The binder covered a surface made of an exposed β-strand, the loop that follows it, and helices on either side. This surface belonged to a DUF7213 family protein from Rhodococcus, possibly a single domain of it. The structures and outcomes described here were all computed, and none was checked by experiment.

Target sequence: MGERLDRAYEQLDAAIKELTTAADEAEGTQEAWIVSHYALVVGQQRFTDEGTVDSTQYLALPFGGPLTYSIKGLLSEIPELIGQTEEADLE

Starting binder, 90 residues: SRKERAVARMQRLAERMAQAARDAVARVNASGKLPEVTVDVAYKVTPDPDNEDEANVYFLAKLSSSISPSEMSAVMAELIDALVEVLDNN

Co-folded model of the target and the binder:
């Protein structure tokens, strides 16, 4: 990985910590939490010169070795949400 | 050293995750149901500065195609299932 990507991860880690801290304050709680891992999916689109649409998705998984089972838990929920949508379409 | 062993262990895991992601996309492409999807994987493993026995992983997978967002999300779900299997078998 390049140095720019390393710095982007540092900024993302800090932003996630700020997000959860701000959300806790909005709910009126002031407990000391640590962000230990996260899964992030980002969708992007662009229009090509031929008038078509290109899509990309990123999956970012920051985690430490002891949290291998925890990151698996976060990841496992995404396929279930897609399955629920598919079942609704079958009606 | 302890740090080197921890980094090496997590690098092996990240390598298995990367291959699982590539294999999942290859299976989707082999089905012939969608236009081709490409996957690019990058990862970095760093020592944990607070624990000599641990290392941290930053794993990044990128999917690209001319398919709809709904179709891309279905491919991502296949990739995620493959990663879950690797994590289960670690």
């Amino acid at each position: 990985m390049g140095e720019r990507l390393d710095r982007a991860y540092e900024q993302l880690d800090a932003a996630i910590k700020e997000l959860t801290t701000a959300a806790d304050e909005a709910e009126g709680t002031q407990e000391a939490w640590i962000v230990s891992h996260y899964a992030l999916v980002v969708g992007q689109q662009r229009f090509t010169d031929e008038g078509t649409v290109d899509s990309t998705q990123y999956l970012a998984l920051p985690f430490g070795g002891p949290l291998t089972y925890s990151i698996k838990g976060l990841l496992s929920e995404i396929p279930e949400l897609i399955g629920q949508t598919e079942e609704a379409d079958l009606e | 050293s302890r740090k080197e062993r921890a980094v090496a262990r997590m690098q092996r895991l990240a390598e298995r995750m990367a291959q699982a992601a590539r294999d999942a996309v290859a299976r989707v492409n082999a089905s012939g149901k969608l236009p081709e999807v490409t996957v690019d994987v990058a990862y970095k493993v760093t020592p944990d500065p607070d624990n000599e026995d641990e290392a941290n992983v930053y794993f990044l997978a990128k999917l690209s195609s001319s398919i709809s967002p709904s179709e891309m999300s279905a491919v991502m779900a296949e990739l995620i299932d493959a990663l879950v299997e690797v994590l289960d078998n670690n």

The binder's second strand paired with the target's strand through backbone hydrogen bonds, reaching from target Ser55 to Gly65 in the loop. Its first helix met target Phe63, and its second lay along the target helix spanning Thr68 to Ile82. Each mutant was made from, and compared with, the best design so far, called the incumbent.

## Mutant 1: p.Val57Thr

Binder Val57, in the second strand, shared a backbone hydrogen bond with target Phe63 and packed against it. With threonine there, the binder was predicted to bind much like the incumbent, which stayed. Both contacts survived, probably because threonine has nearly the same branched shape as valine.

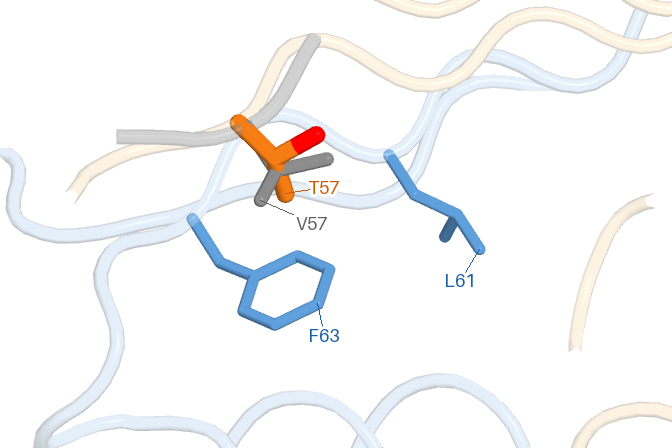
p.Val57Thr near target Leu61 and Phe63, with the old side chain gray, the new one orange and target residues blue. In every panel, a dashed line is a polar contact in that particular model; the description keeps to bonds found in a majority of the models.

## Mutant 2: p.Met10Gln and p.Leu63Phe

Binder Met10, in the first helix, rested on target Gly65, while Leu63, in the second strand, made a backbone hydrogen bond with target Gln57. Modelled in complex, the double mutant seemed no different as a binder and was set aside. Gln10 only grazed the target, and Phe63 kept the backbone bond, which needs no particular side chain.

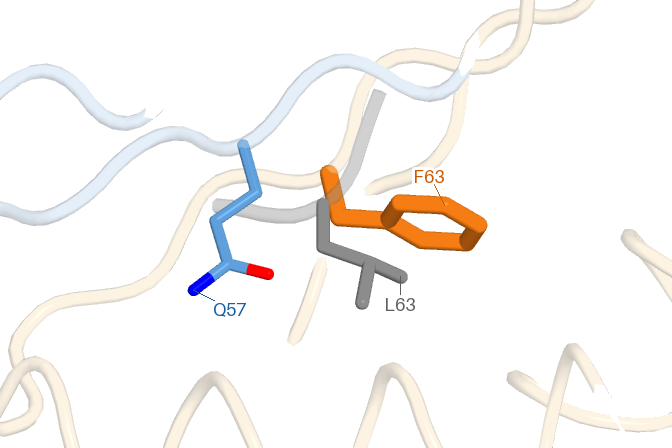
p.Leu63Phe beside target Gln57.

## Mutant 3: p.Ala55Met

Binder Ala55, early in the second strand, hydrogen-bonded through its backbone to target Gly65. Grafting methionine onto the incumbent left the predicted grip unchanged, and alanine stayed. The bond persisted, and the longer side chain apparently found nothing on the target to pack against.

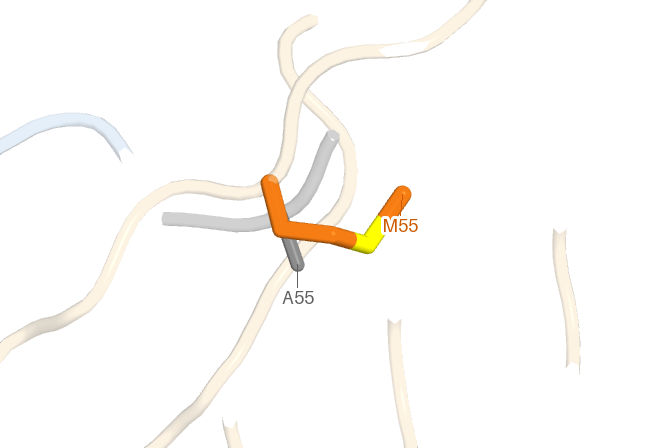
p.Ala55Met, with no target residue close enough to be drawn.

## Mutant 4: p.Tyr58Glu and p.Ser68Asn

Binder Tyr58, in the second strand, lay against target Tyr9 and Pro62 and hydrogen-bonded to Asp13. The binder's loop residue Ser68 just brushed target Ser55. When both swaps were modelled, the complex was essentially unaffected, so neither was kept. Glu58 touched target Met1 and Tyr9, lost the Asp13 bond and brought a negative charge near Asp6, while Asn68 remained peripheral. These contacts did not explain the absence of a penalty.

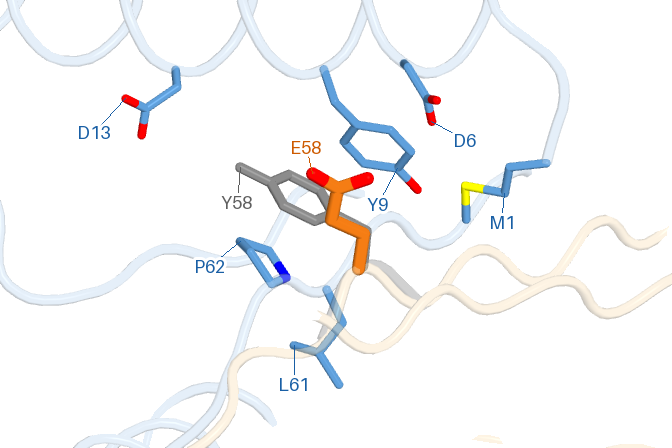
p.Tyr58Glu among target Met1, Asp6, Tyr9, Asp13 and Pro62.

## Mutant 5: p.Leu60Ala

Binder Leu60, midway along the second strand, packed against target Tyr58 and Ala60. The computed verdict on alanine was an impaired binder, and it was dropped. The mutant could not be placed on the target with confidence. A lone methyl group probably could not cover the hydrophobic patch that leucine had filled.

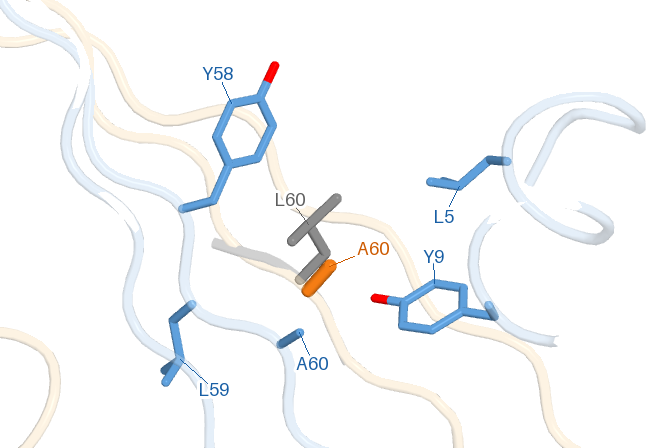
p.Leu60Ala with target Leu5, Tyr9, Tyr58 and Ala60.

## Mutant 6: p.Tyr58Pro

This swap removed the binder tyrosine that touched target Tyr9, Pro62 and Asp13. The mutant was predicted to bind about as tightly as the incumbent and did not replace it. Pro58 met target Met1 and Tyr9, and neighbouring binder Phe59 gained a backbone hydrogen bond to Tyr9 and contact with Phe63. Proline often disrupts strands, but these gains may have offset the losses.

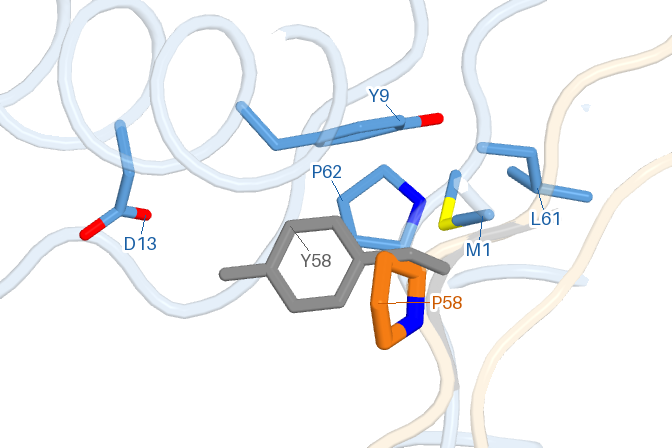
p.Tyr58Pro near target Met1, Tyr9, Asp13 and Pro62.

## Mutant 7: p.Lys44Arg

Binder Lys44, in the first strand, lay against target Met1 and Asp6, forming a salt bridge with the latter. In the modelled complex, the arginine variant seemed an equally good binder, and lysine stayed. Arginine reproduced these contacts, suggesting that either long, positive side chain could serve.

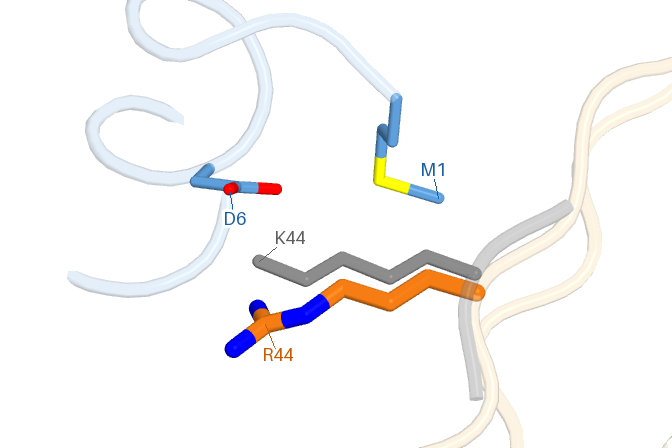
p.Lys44Arg facing target Met1 and Asp6.

## Mutant 8: p.Phe59Trp and p.Ala61Val

Both binder positions lay in the second strand. Phe59 packed on target Leu61 and paired with its backbone, whereas Ala61 had only a backbone bond to target Leu59. Introducing the two swaps improved the predicted grip, and this mutant became the incumbent. Trp59 kept phenylalanine's contacts, and Val61 added packing against target Leu59. Larger hydrophobic side chains plausibly covered the two leucines better, though neither swap was tested alone.

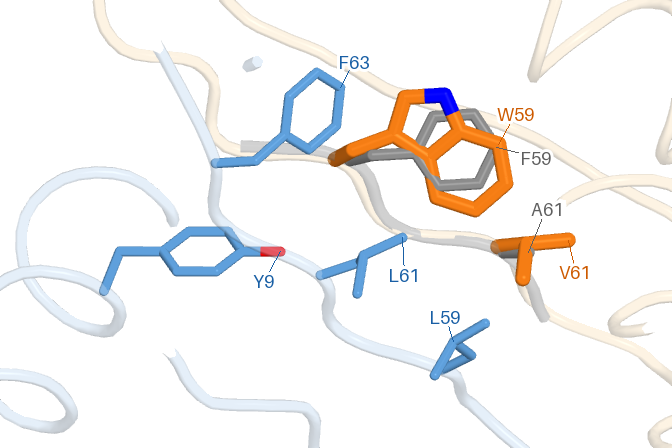
p.Phe59Trp and p.Ala61Val with target Tyr9, Leu59, Leu61 and Phe63.

## Mutant 9: p.Leu60Thr and p.Leu79Phe

Binder Leu60 now touched target Leu5, Tyr58 and Ala60, while Leu79, in the second helix, scarcely reached target Leu59. When the pair was modelled, the complex was destabilized, and both swaps were discarded. Thr60 touched target Tyr9 and Ala60 but lost Leu5 and Tyr58, and Phe79 stayed marginal. The smaller, more polar threonine was the likelier cause, given the alanine result, but it was not isolated.

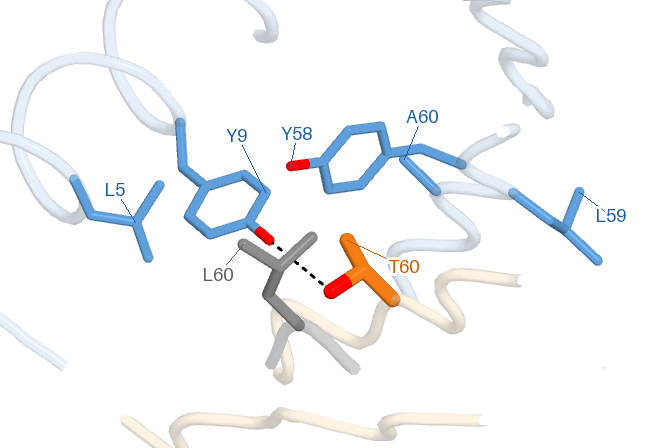
p.Leu60Thr among target Leu5, Tyr9, Tyr58 and Ala60.

## Mutant 10: p.Ser65Leu

Binder Ser65 ended the second strand with a backbone hydrogen bond to target Ser55. Leucine was judged, by prediction, a severely impaired binder and was rejected. No reliable bound arrangement emerged. Its bulk may have crowded this end of the strand pairing, though there were no contacts to confirm that.

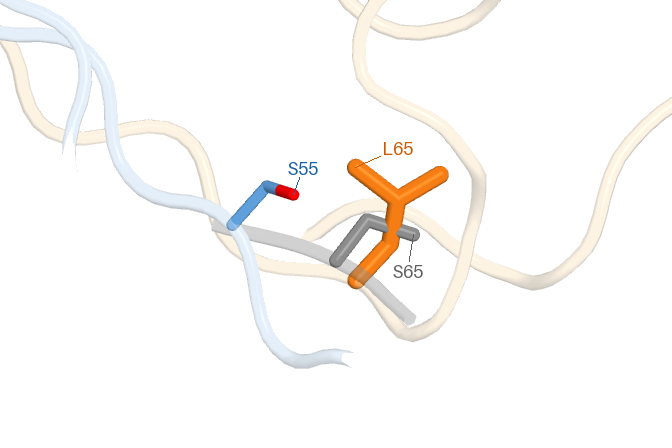
p.Ser65Leu beside target Ser55.

## Mutant 11: p.Tyr58His

In the incumbent, binder Tyr58 packed against target Tyr9, Asp13 and Pro62 and hydrogen-bonded to Asp13. With histidine, the binder was predicted to bind more tightly, and it became the incumbent. His58 kept the Asp13 bond and packed on target Tyr9 and Glu10. A compact ring able to donate a hydrogen bond may have fitted this acidic helix face better.

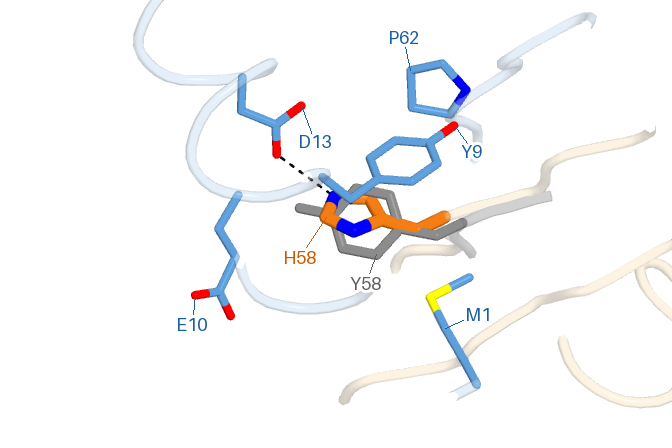
p.Tyr58His with target Tyr9, Glu10, Asp13 and Pro62.

## Mutant 12: p.Ala77Met

Binder Ala77, in the second helix, sat against target Pro79. Modelled with the target, the methionine variant seemed a weaker binder and was not kept. It still touched Pro79, so the contacts offered no clear explanation. The closely apposed helices may have had little room for a long side chain.

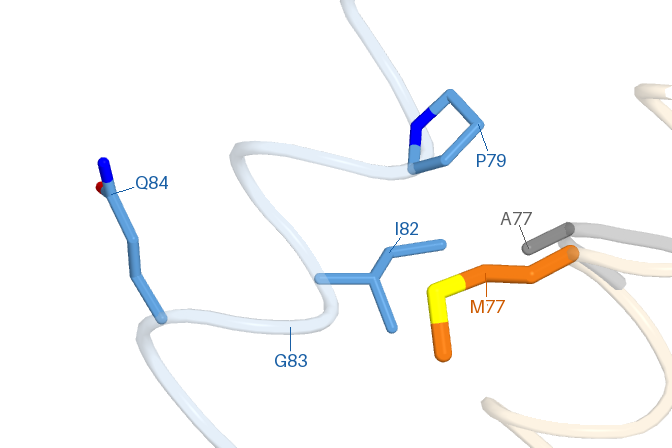
p.Ala77Met near target Pro79 and Ile82.

## Mutant 13: p.Ile80Ala

Binder Ile80, a helical turn further on, nestled against target Leu75, Ile78 and Pro79. Putting alanine there loosened the predicted grip, so isoleucine stayed. Ala80 retained only a glancing contact with Leu75, probably leaving a hydrophobic hollow unfilled.

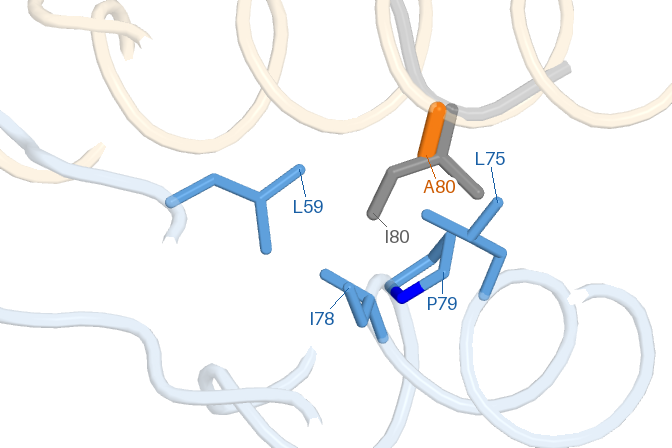
p.Ile80Ala with target Leu59, Leu75, Ile78 and Pro79.

## Mutant 14: p.Met17His

Binder Met17, in the first helix, packed against target Phe63. When histidine was modelled, the complex was greatly destabilized, and the swap was dropped. The mutant's placement was too uncertain to read contacts from. A rigid, polar ring probably suited this nonpolar spot poorly compared with flexible methionine.

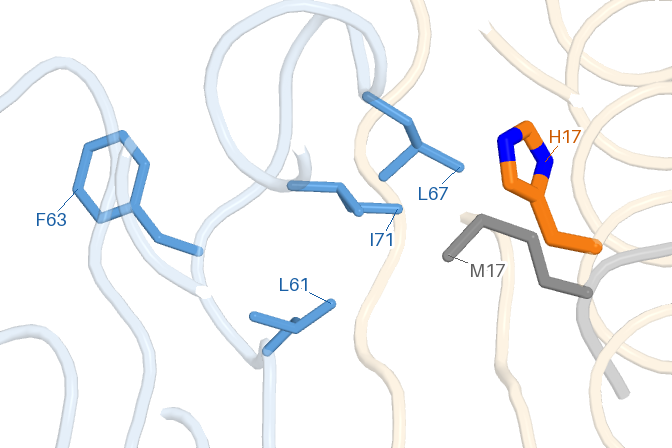
p.Met17His near target Leu61, Phe63, Leu67 and Ile71.

## Mutant 15: p.His58Gln

Binder His58 lay on target Tyr9 and Glu10 and hydrogen-bonded to Asp13. The predicted verdict on glutamine was an impaired binder, so histidine remained. Gln58 touched only Tyr9, and losing the other contacts probably removed histidine's advantage. The Asp13 bond alone was unlikely to be the whole story, since glutamate and proline had lost it without a net cost relative to tyrosine.

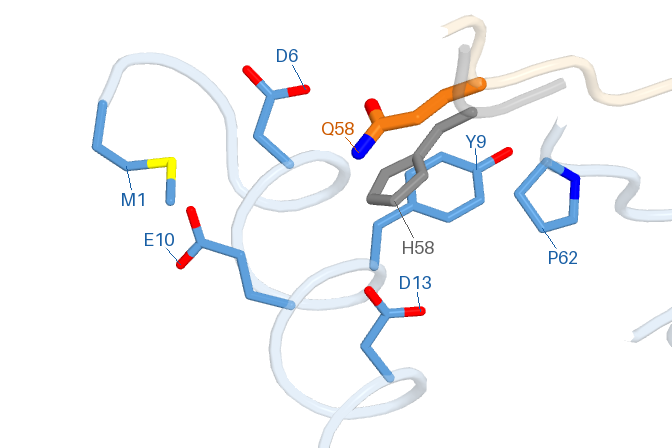
p.His58Gln among target Tyr9, Glu10 and Asp13.

## Mutant 16: p.Leu60Phe

Binder Leu60 still rested on target Leu5, Tyr58 and Ala60. With phenylalanine, the binder was expected to bind more loosely, and the incumbent stood. Phe60 kept those partners and added target Tyr9, but binder Val84 lost touch with target Leu75. The ring may have been too bulky, shifting the binder. Together with the smaller replacements, this suggested a site sized for leucine.

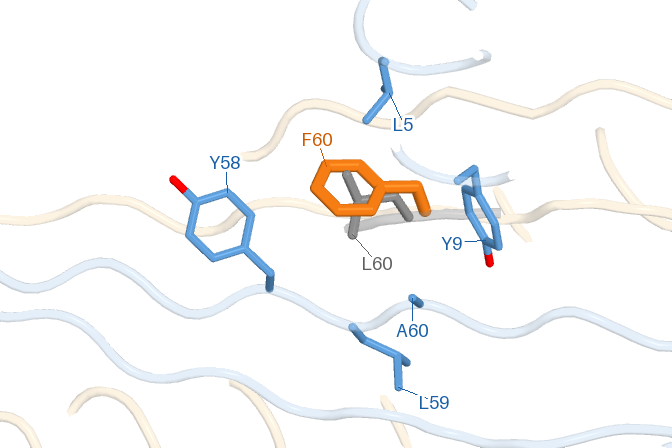
p.Leu60Phe with target Leu5, Tyr9, Tyr58 and Ala60.

## Mutant 17: p.Met76Ile

Binder Met76 reached from the second helix to target Gln57 and Leu59. In the modelled complex, the isoleucine variant seemed a far weaker binder and was discarded. Ile76 touched only Gln57. Binder Ser73 also lost its hydrogen bond to target Gln57, and Ala77 its contact with target Pro79. The shorter, branched side chain probably could not reach Leu59 and unsettled the surrounding packing.

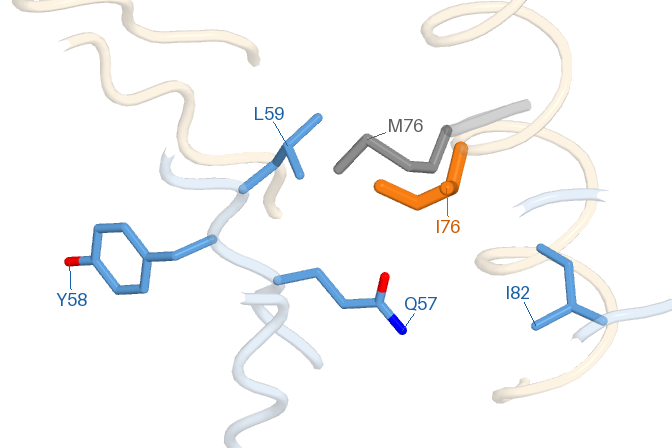
p.Met76Ile near target Gln57, Leu59 and Ile82.

## Mutant 18: p.Val84Ile

Binder Val84, late in the second helix, packed against target Lys72 and Leu75. Grafting isoleucine onto the incumbent improved the predicted grip, and the swap was kept. Ile84 met target Leu75 and Ser76, and the binder's terminal Asn90 gained a hydrogen bond to target Tyr69. The extra carbon may have seated the helices more snugly.

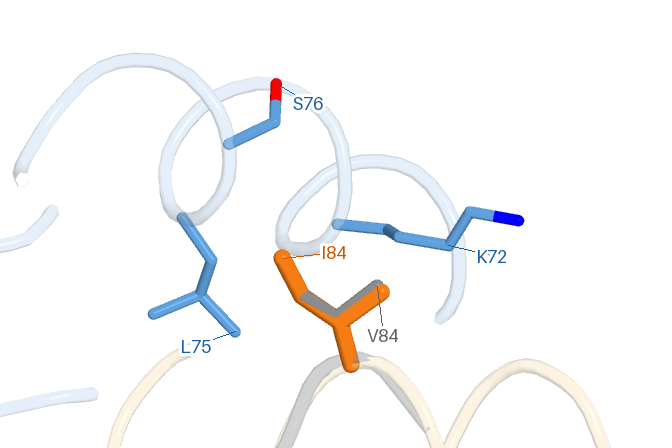
p.Val84Ile with target Lys72, Leu75 and Ser76.

## The resulting design

Mutant 18 was the best overall, carrying p.Tyr58His, p.Phe59Trp, p.Ala61Val and p.Val84Ile. It was predicted to bind far better than the starting design, with a confidently modelled interface.

Final binder: SRKERAVARMQRLAERMAQAARDAVARVNASGKLPEVTVDVAYKVTPDPDNEDEANVHWLVKLSSSISPSEMSAVMAELIDALIEVLDNN

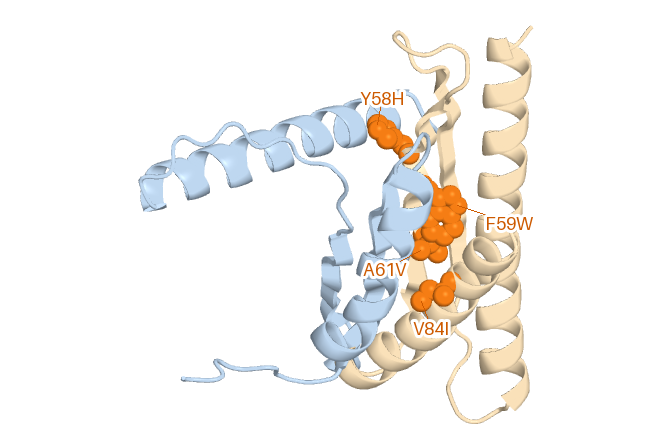
The whole final complex, with the target pale blue, the binder pale orange and the side chains that differ from the start as orange spheres.

## What the target wanted

The predictions favored a binder strand paired with the target from Ser55 to Gly65, backed by well-fitted hydrophobic side chains. Along that binder strand, they preferred histidine at 58, facing target Tyr9, Glu10 and Asp13; tryptophan at 59 together with valine at 61, over target Leu61 and Leu59; leucine at 60; and small serine at 65.

In the binder's helices, they favored methionine at 17 against target Phe63 and at 76 against target Gln57 and Leu59, alanine at 77 against target Pro79, and isoleucine at 80 and 84 around target Leu75. Salt bridges from binder Lys44 to target Asp6 and from binder Asp88 to target Lys72 were present at both start and finish, although their necessity went untested. Binder positions 10, 55, 57, 63 and 68 tolerated the swaps tried, and 44 accepted arginine.

The changes to avoid, by these predictions, were shrinking binder position 60 or 80, adding bulk at 60, 65 or 77, trading His58 for glutamine, and replacing the methionines with a polar ring at 17 or a branched side chain at 76.